Designing an antibody against a Pseudomonadota cytoplasmic protein

A tryptophan stands in a loop at one edge of our site, beside helical surfaces that mix charged side chains with methionine, leucine and isoleucine. The target is a cytoplasmic protein from Pseudomonadota, possibly a single domain of it, and the binder is an antibody Fv. Every structure and binding outcome here comes from computation, not measurement.

Target sequence: MTSHHLAVEAQAFRTSKERQREDAMQRAALQILCGIDLESVLAARKDEKAAAIRRLERLIERERLKGTGGHWSYDLNRHIALKQAFDRIRATMSPA

Starting Fv: VH: EVQLVESGGGLVQPGGSLRLSCAASGFISSSTITHWVRQAPGKGLEWVASISPLLDATYYADSVKGRFTISADTSKNTAYLQMNSLRAEDTAVYYCARNSALYYLEYWGQGTLVTVSS VL: DIQMTQSPSSLSASVGDRVTITCRASQSINNKLAWYQQKPGKAPKLLIYSASTLQSGVPSRFSGSRSGTDFTLTISSLQPEDFATYYCQQYKLFPWTFGQGTKVEIK

Co-folded model of the target and the binder:
């Protein structure tokens, strides 16, 4: 195996590990900042997902207003994590 | 590996305009926020603007509000900084930067120089 | 807006020295503080995030700490490649703000 081939495989491995790290950080951030177990909701029934979506909509709007007003409790990590959870749950409910 | 490449810098007269581009490649997340940070010669770092396509939100430093517009084309993984009504104090190296999920500035480009001079 | 007051503005040190740089936030930012290293003609490089978490690939001689709104970057044993300018940055609230920078020079 040439040193060039090994370098390409090493970069692909590093890229995969970076994606896994980001996914883990997203899940941890959502649980820590928002008290939402994303994995549990993604596995839930459609009516439970719909309830989670409505809750997330309220939380997202509240965080947006905090950010617009410069409120001390605004947290960009929470704002993004809420939107990511919303999008991921919606994606499991949309056939296409 | 994530790579960020800025372009569009150059010499411009006061009152002129430039458009900077930040092209991204490598691992890219739809939640990533793109930032512009500038550094005047011999000076420190100053945050300029940020865009979150996910949140549909843009943010600007007071020093550039009304003159600069940040935008993004997510299909090209490229962000732009339209700079209008340029002033001498806008002379700087302009870096684009991207965060990871925790929103500190993890990835940086090499910068593009903007010189505003008569 | 949150002001970040960084000190000292510069320092001279020898290889092997322990170097301490401080940064104070004008209001609570929780742990939303990062440290960057910048060498001449180069882009900044992330060293530390969340006040004390070392970025992957950064040598363990770098460490960060927090006491309230006071934050510290420590280099336990300065190496030749550590001569650079260091910046703190808060990412609690927009606008993001940086400290003024600390230039670490060879003595």
């Amino acid at each position: 195996m040439t040193s060039h081939h090994l370098a390409v495989e090493a970069q692909a491995f590093r890229t995969s590990k970076e994606r896994q790290r980001e996914d883990a950080m997203q899940r941890a951030a959502l649980q820590i900042l928002c008290g939402i177990d994303l994995e549990s909701v993604l596995a839930a029934r459609k009516d439970e997902k719909a309830a989670a979506i409505r809750r997330l909509e309220r939380l997202i709007e509240r965080e947006r207003l905090k950010g617009t007003g410069g409120h001390w409790s605004y947290d960009l990590n929470r704002h993004i994590a809420l939107k990511q959870a919303f999008d991921r749950i919606r994606a499991t409910m949309s056939p296409a | 590996e994530v790579q960020l490449v800025e372009s569009g810098g150059g010499l411009v007269q006061p009152g002129g305009s430039l458009r900077l581009s930040c092209a991204a490649s490598g691992f890219i997340s739809s939640s990533t926020i793109t930032h512009w940070v500038r550094q005047a010669p011999g000076k420190g770092l100053e945050w300029v603007a940020s865009i979150s396509p996910l949140l549909d939100a843009t943010y600007y430093a007071d020093s550039v509000k009304g003159r600069f517009t940040i935008s993004a084309d997510t299909s090209k993984n490229t962000a732009y900084l339209q700079m209008n009504s340029l002033r001498a104090e806008d002379t700087a190296v302009y870096y684009c930067a991207r965060n990871s999920a925790l929103y500190y500035l993890e990835y940086w480009g090499q910068g593009t120089l903007v010189t505003v001079s008569s | 807006d949150i002001q970040m007051t960084q000190s000292p503005s510069s320092l001279s040190a020898s290889v092997g020295d322990r170097v301490t740089i401080t940064c104070r936030a004008s209001q609570s930012i929780n742990n939303k503080l990062a440290w960057y290293q910048q060498k001449p003609g180069k882009a900044p490089k992330l060293l530390i995030y969340s006040a004390s978490t070392l970025q992957s690939g950064v040598p363990s001689r770098f460490s960060g700490s927090r006491s309230g709104t006071d934050f510290t970057l420590t280099i336990s044993s300065l190496q030749p490649e550590d001569f650079a300018t260091y910046y703190c940055q808060q990412y609690k609230l927009f606008p993001w703000t940086f400290g003024q920078g600390t230039k670490v020079e060879i003595k």

H: and L: mark the heavy and light chains, each numbered sequentially, and residues without a prefix belong to the target. The tryptophan is W72. At the start, the light chain holds its loop, CDR-H1 reaches R19, E22 and Q84, and CDR-H2 and CDR-H3 cover the stretch from L76 to Q84. Each trial mutates the parent sequence, meaning the best design so far.

Problem 1. Is H:S100N/H:A101M, in CDR-H3, predicted to outperform the parent sequence at binding?

Solution. No, they are predicted to perform about alike. H:N100 gains a hydrogen bond to E18, and H:M101 lies against E22 and M25, while H:S31 loses its packing with Q84. New contacts need not add up to a gain, and the parent stays.

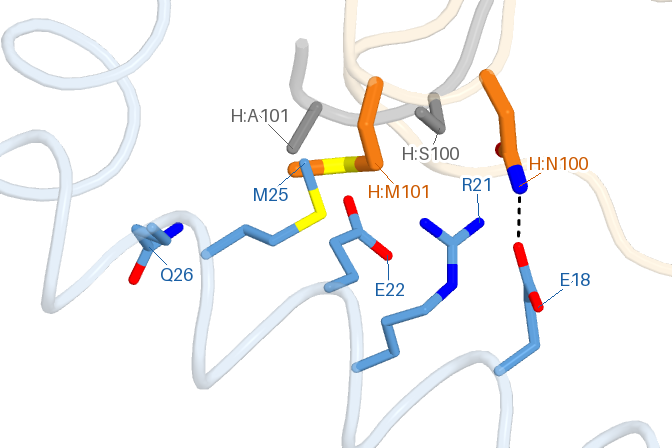
H:S100N/H:A101M near E18, E22 and M25, with old side chains gray, new ones orange and target residues blue. In every panel, a dashed line is a polar contact in that particular model; only those that persist from model to model count as bonds in the text.

Problem 2. Is H:F27Y, in CDR-H1, a weaker or stronger partner for the target?

Solution. Stronger, by prediction. Phenylalanine rests on R19 and E22, whereas tyrosine rests on T15 and E18 and hydrogen-bonds to E22. The added hydroxyl plausibly lets a ring suit this charged surface. We keep it.

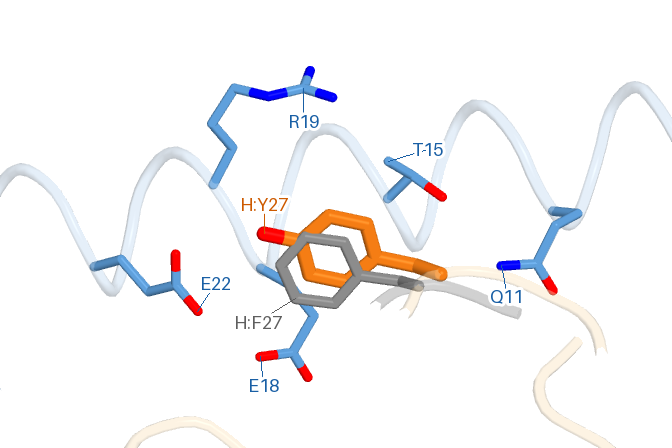
H:F27Y among T15, E18, R19 and E22.

Problem 3. Rate H:S29Y/H:L54I, in CDR-H1 and CDR-H2: helps, hurts, or neutral?

Solution. It is predicted to help. H:Y29 trades serine's hydrogen bond to E22 for one to R21, and leans on E22 and M25. H:I54 keeps leucine's contacts with I80, K83 and Q84 and adds a backbone hydrogen bond to K83. H:S30 takes over bonding to E22 from H:S31, and L:F94 leaves L76. This trial cannot divide the credit, and both mutations carry forward.

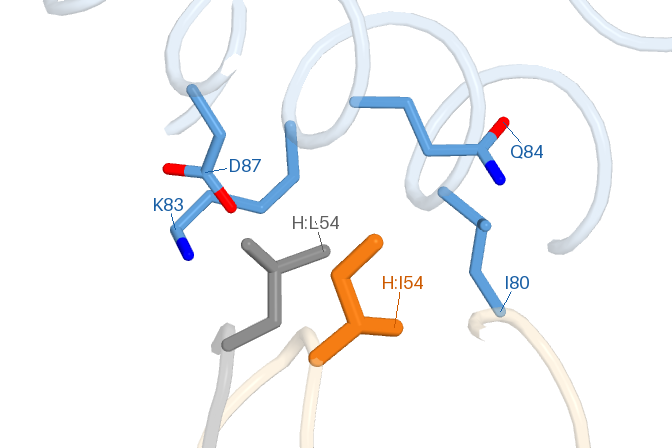
H:L54I beside I80, K83 and Q84.

Problem 4. Does H:Y27I/H:Y29F improve predicted binding?

Solution. No, it makes it far worse. The model cannot place this variant reliably. Both hydroxyls go, along with the ring at H:27, so losing the bonds to E22 and R21 is a possible cause. The parent stays.

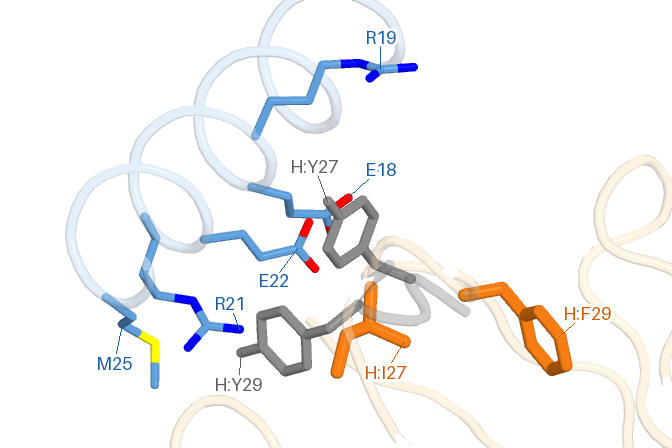
H:Y27I/H:Y29F near E18, R21 and E22.

Problem 5. Tell me whether H:L55F/H:L102A, in CDR-H2 and CDR-H3, affects binding.

Solution. It seems to: predicted binding weakens sharply, leaving no trustworthy pose. In the parent, H:L55 nestles against H79, I80 and K83, while H:L102 only grazes N77. A ring may crowd the first spot, but either mutation could be responsible. We keep neither.

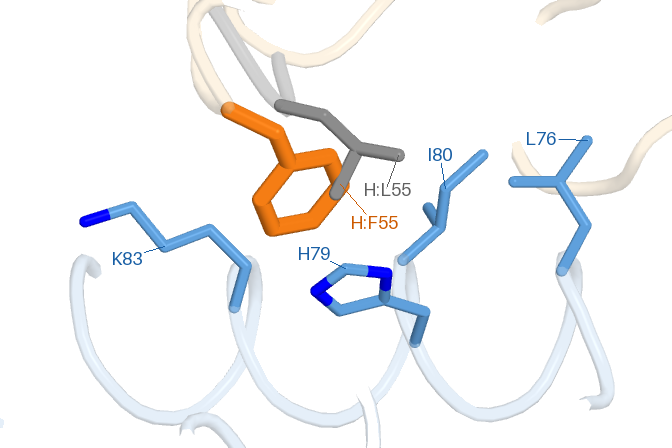
H:L55F beside H79, I80 and K83.

Problem 6. Should we expect H:Y29N/H:L55F to outperform the parent sequence?

Solution. No, it is predicted to underperform badly, with its placement uncertain. Asparagine lacks tyrosine's reach and broad face for R21, E22 and M25. H:L55F comes under further suspicion, though again it has company. The parent stands.

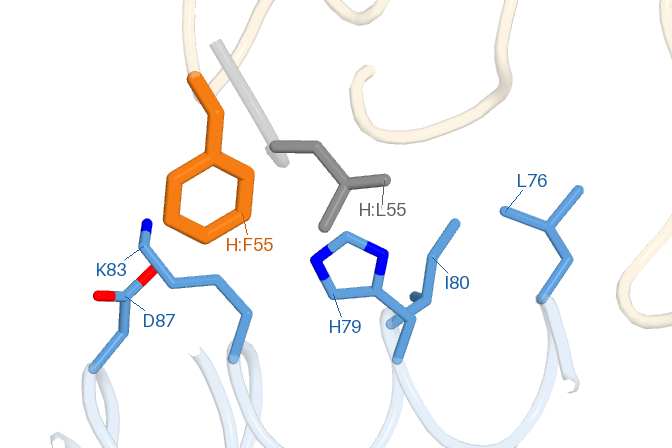
H:L55F near H79, I80 and K83, with the variant laid onto the parent's pose.

Problem 7. Is H:Y29L/H:S31Y, both in CDR-H1, a weaker or stronger partner?

Solution. Much weaker, the prediction suggests, and no dependable pose emerges. Leucine cannot hydrogen-bond to R21, and tyrosine may be too bulky where H:S31 brushes E22, I80 and Q84. Both are discarded.

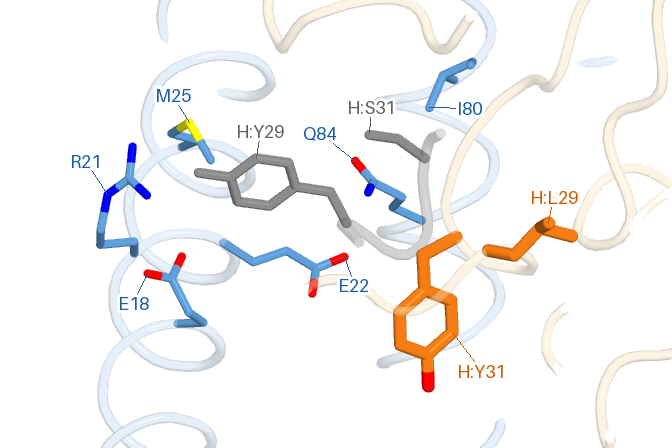
H:Y29L/H:S31Y near R21, E22, I80 and Q84, with the variant laid onto the parent's pose.

Problem 8. Rate H:S52N, in CDR-H2: helps, hurts, or neutral?

Solution. It hurts greatly in the prediction, which finds no convincing placement. Serine merely skims I80, so contacts do not explain this. Perhaps the loop needs a small residue here. Serine stays.

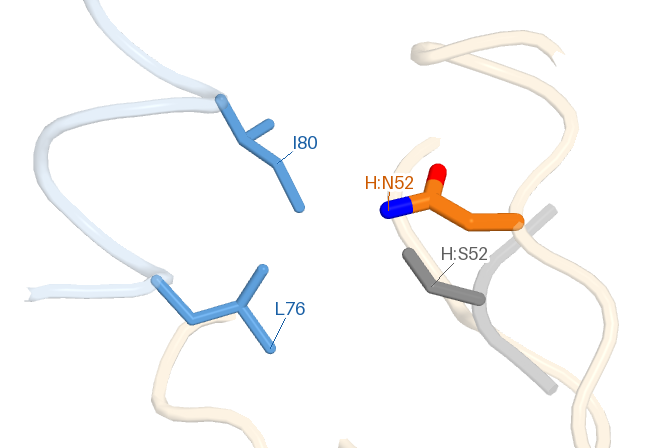
H:S52N near L76 and I80.

Problem 9. Does H:A101F/H:Y103T, in CDR-H3, improve predicted binding?

Solution. Yes. Alanine touches M25, while phenylalanine spreads across M25, Q26 and A29, a largely nonpolar patch suited to a ring. H:T103 gives up tyrosine's contact with I80, keeps L76, and hydrogen-bonds to N77 through both backbone and side chain. The L:K32 salt bridge to D75 and the L:F94 contact with L76 also return. The pair joins the parent.

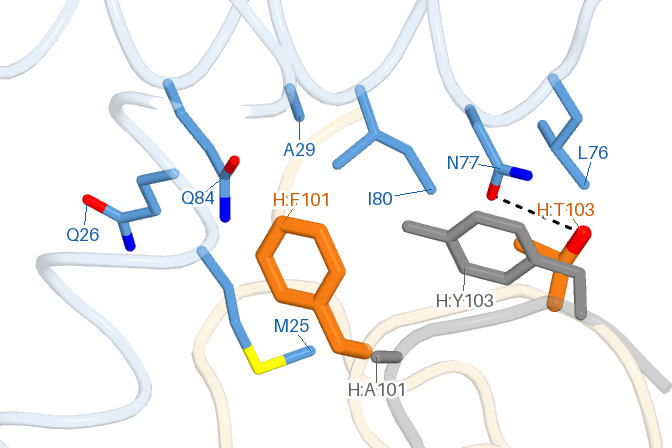
H:A101F/H:Y103T with M25, Q26, A29, L76 and N77.

Problem 10. Tell me whether H:I33L/H:L102Y, in CDR-H1 and CDR-H3, affects binding.

Solution. It seems to: predicted binding improves. H:Y102 settles against M25 and N77, where leucine hardly reached N77. H:L33 loosens isoleucine's hold on L76 and only brushes it and I80. The tyrosine looks the likelier contributor, but is not tested alone. Both are kept.

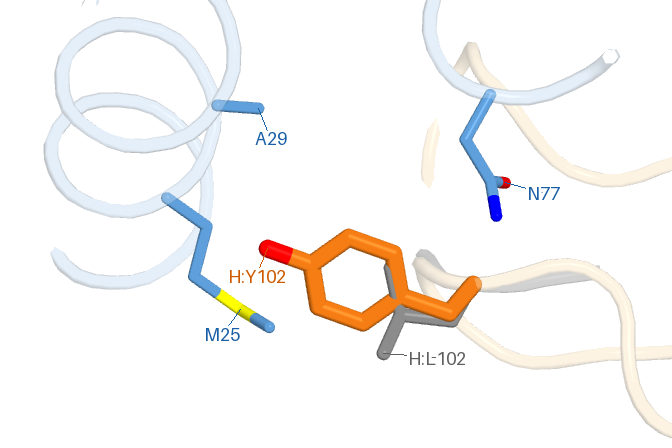
H:L102Y beside M25, A29 and N77.

Problem 11. Is H:F101W/H:T103I predicted to outperform the parent sequence?

Solution. No, it is predicted to underperform. Tryptophan covers the same residues as phenylalanine. Isoleucine still meets L76 and N77, but the hydrogen bonds to N77 vanish, as does the H:Y102 contact there. Leaving that amide without its partner may be the cost. The parent stays.

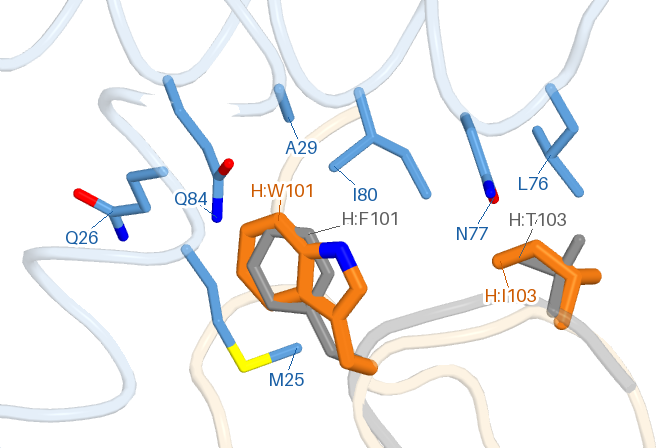
H:F101W/H:T103I with M25, Q26, A29, L76 and N77.

Problem 12. Is H:Y27Q a weaker or stronger partner?

Solution. Far weaker, as modelled. Tyrosine by now spans T15, E18, R19 and E22 and bonds to E22, while glutamine holds nothing consistently. Even H:T103 loses N77. Polarity alone apparently cannot replace the ring, so tyrosine stays.

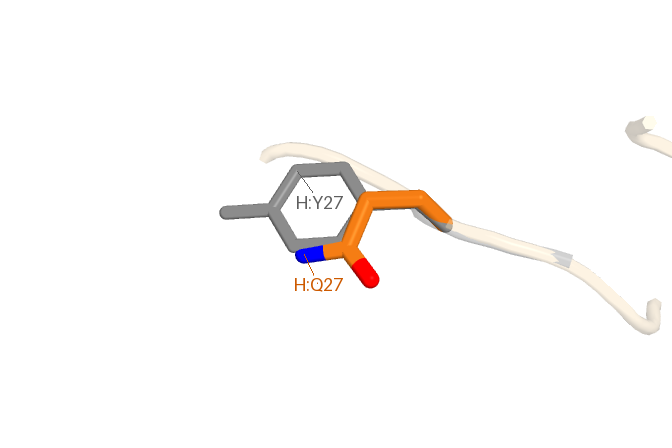
H:Y27Q with the parent laid onto the new pose and no target residue near enough to draw.

Problem 13. Rate H:Y27H/H:L33Q: helps, hurts, or neutral?

Solution. It is expected to hurt. Histidine retains only E18 and lacks the bond to E22, while H:Q33 grazes L76 and I80 just as leucine does. The shorter ring is the likelier cause, and neither mutation is kept.

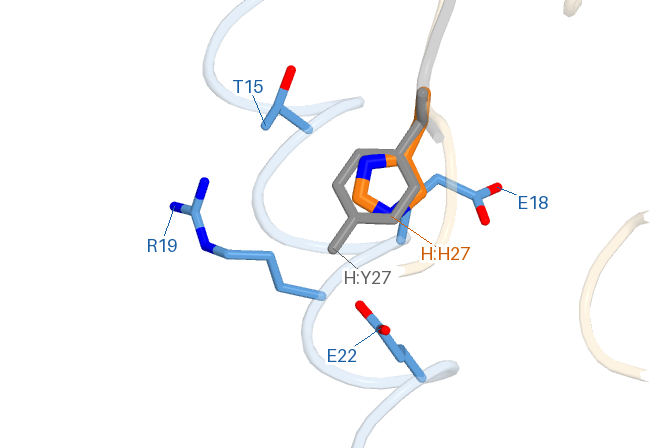
H:Y27H among T15, E18, R19 and E22.

Problem 14. Does H:I54W/H:L55W improve predicted binding?

Solution. No, it makes it much worse. H:W54 touches only K83, losing I80, Q84 and the backbone bond. H:W55 adds L76 to leucine's contacts, but the antibody shifts and H:Y27 leaves T15, E18 and R19. New contacts, including H:S100 with Q84, do not compensate. The added bulk probably displaces the binder, and the parent stands.

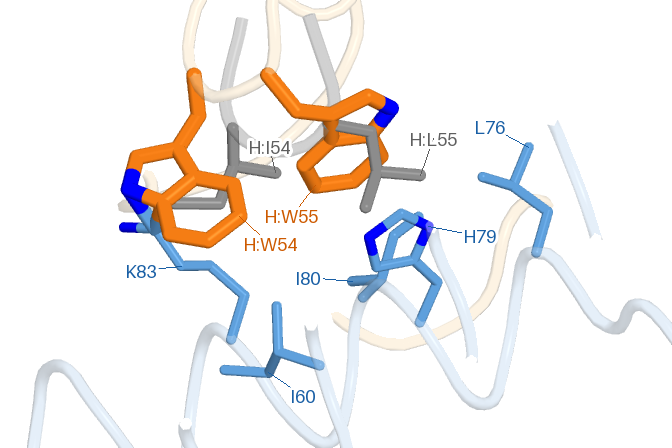
H:I54W/H:L55W near L76, H79, I80 and K83, with the parent laid onto the new pose.

Problem 15. Tell me whether H:Y29S, restoring the starting residue, affects binding.

Solution. It seems to: predicted binding weakens greatly. In this parent, H:Y29 hydrogen-bonds to E18 and rests on E22. Serine keeps only the E22 contact, and H:S30 loses its bonds to E22 and Q84. This single mutation shows the tyrosine matters in the model, perhaps partly by positioning its neighbor. We retain it.

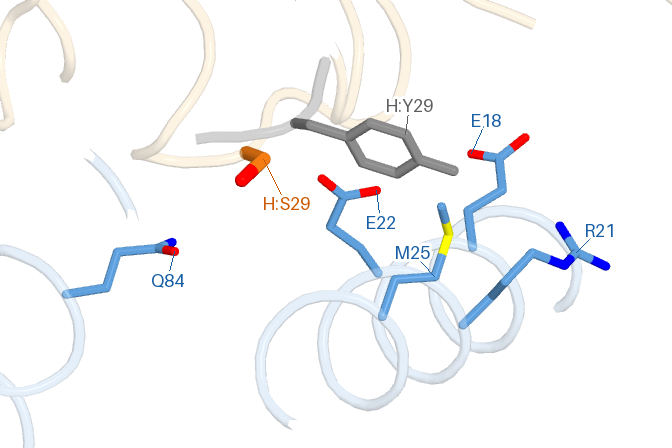
H:Y29S near E18, E22 and Q84.

Problem 16. Should we expect H:Y27R to outperform the parent sequence?

Solution. No, it is predicted to fall far behind. Nearby glutamates might seem inviting, but arginine lies against E18 and R21, bringing positive charges together. The bond to E22 goes, as does that of H:Y29 to E18. Repulsion may compound the loss of the ring, and tyrosine stays.

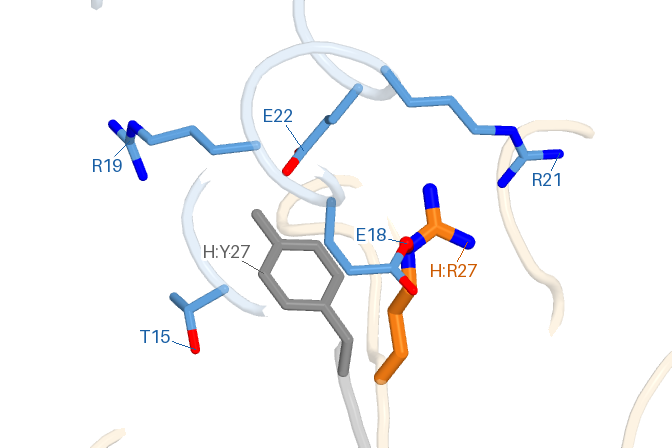
H:Y27R among E18, R21 and E22.

Problem 17. Is H:Y29L/H:Y102R a weaker or stronger partner?

Solution. Much weaker, by prediction. H:L29 contacts E22 and M25 but cannot bond to E18. H:R102 loses M25 and scarcely reaches N77, and H:I54 slips off I80. Either lost tyrosine could account for this, and the parent is unchanged.

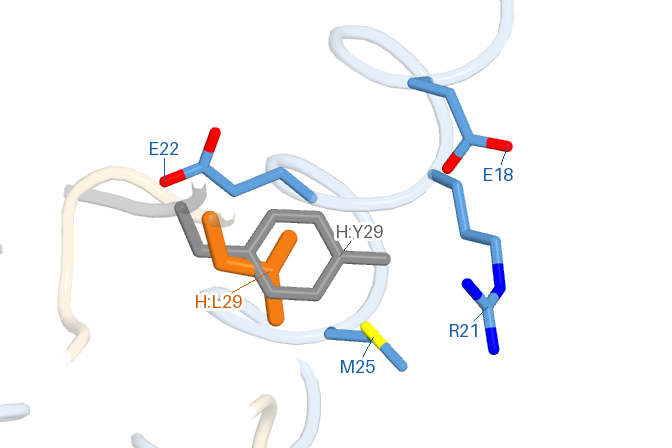
H:Y29L near E18, E22 and M25.

The best design is therefore that of trial 10, carrying H:F27Y/H:S29Y/H:I33L/H:L54I/H:A101F/H:L102Y/H:Y103T. It is predicted to bind far better than the start, with a confidently modelled interface.

Final Fv: VH: EVQLVESGGGLVQPGGSLRLSCAASGYIYSSTLTHWVRQAPGKGLEWVASISPILDATYYADSVKGRFTISADTSKNTAYLQMNSLRAEDTAVYYCARNSFYTYLEYWGQGTLVTVSS VL: DIQMTQSPSSLSASVGDRVTITCRASQSINNKLAWYQQKPGKAPKLLIYSASTLQSGVPSRFSGSRSGTDFTLTISSLQPEDFATYYCQQYKLFPWTFGQGTKVEIK

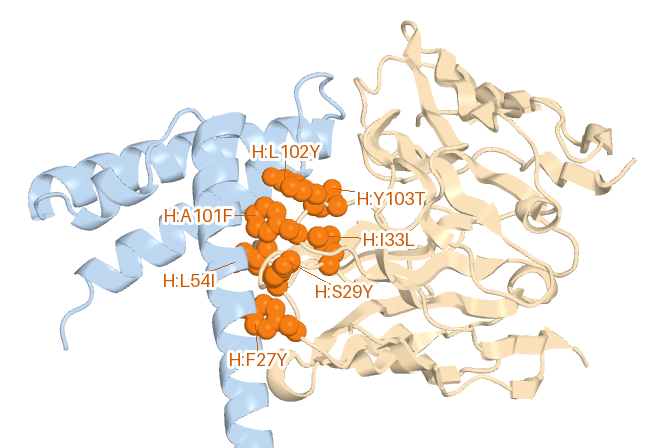
The final complex, with the target pale blue, the binder pale orange and side chains that differ from the start as orange spheres.

What does this target want? Along the charged helix around E18 and E22, the predictions favor tyrosines at H:27 and H:29, each offering a ring and a hydroxyl, with H:S30 bonding to E22 and Q84. In CDR-H3 they favor aromatics at H:101 and H:102 over M25, and a small hydrogen-bonding threonine at H:103 for N77, though these were tested only in pairs. Against I80 and K83 they favor medium aliphatic side chains at H:54 and H:55. The unmutated light chain completes the site: L:K32 pairs with D75, L:K92 bonds to the backbone of W72 and Y74, and L:L93 and L:F94 cover Y74 and L76.

The predictions disfavor replacing either CDR-H1 tyrosine, placing a positive charge beside R21, swapping H:S52 for asparagine, and adding large rings at H:54 and H:55.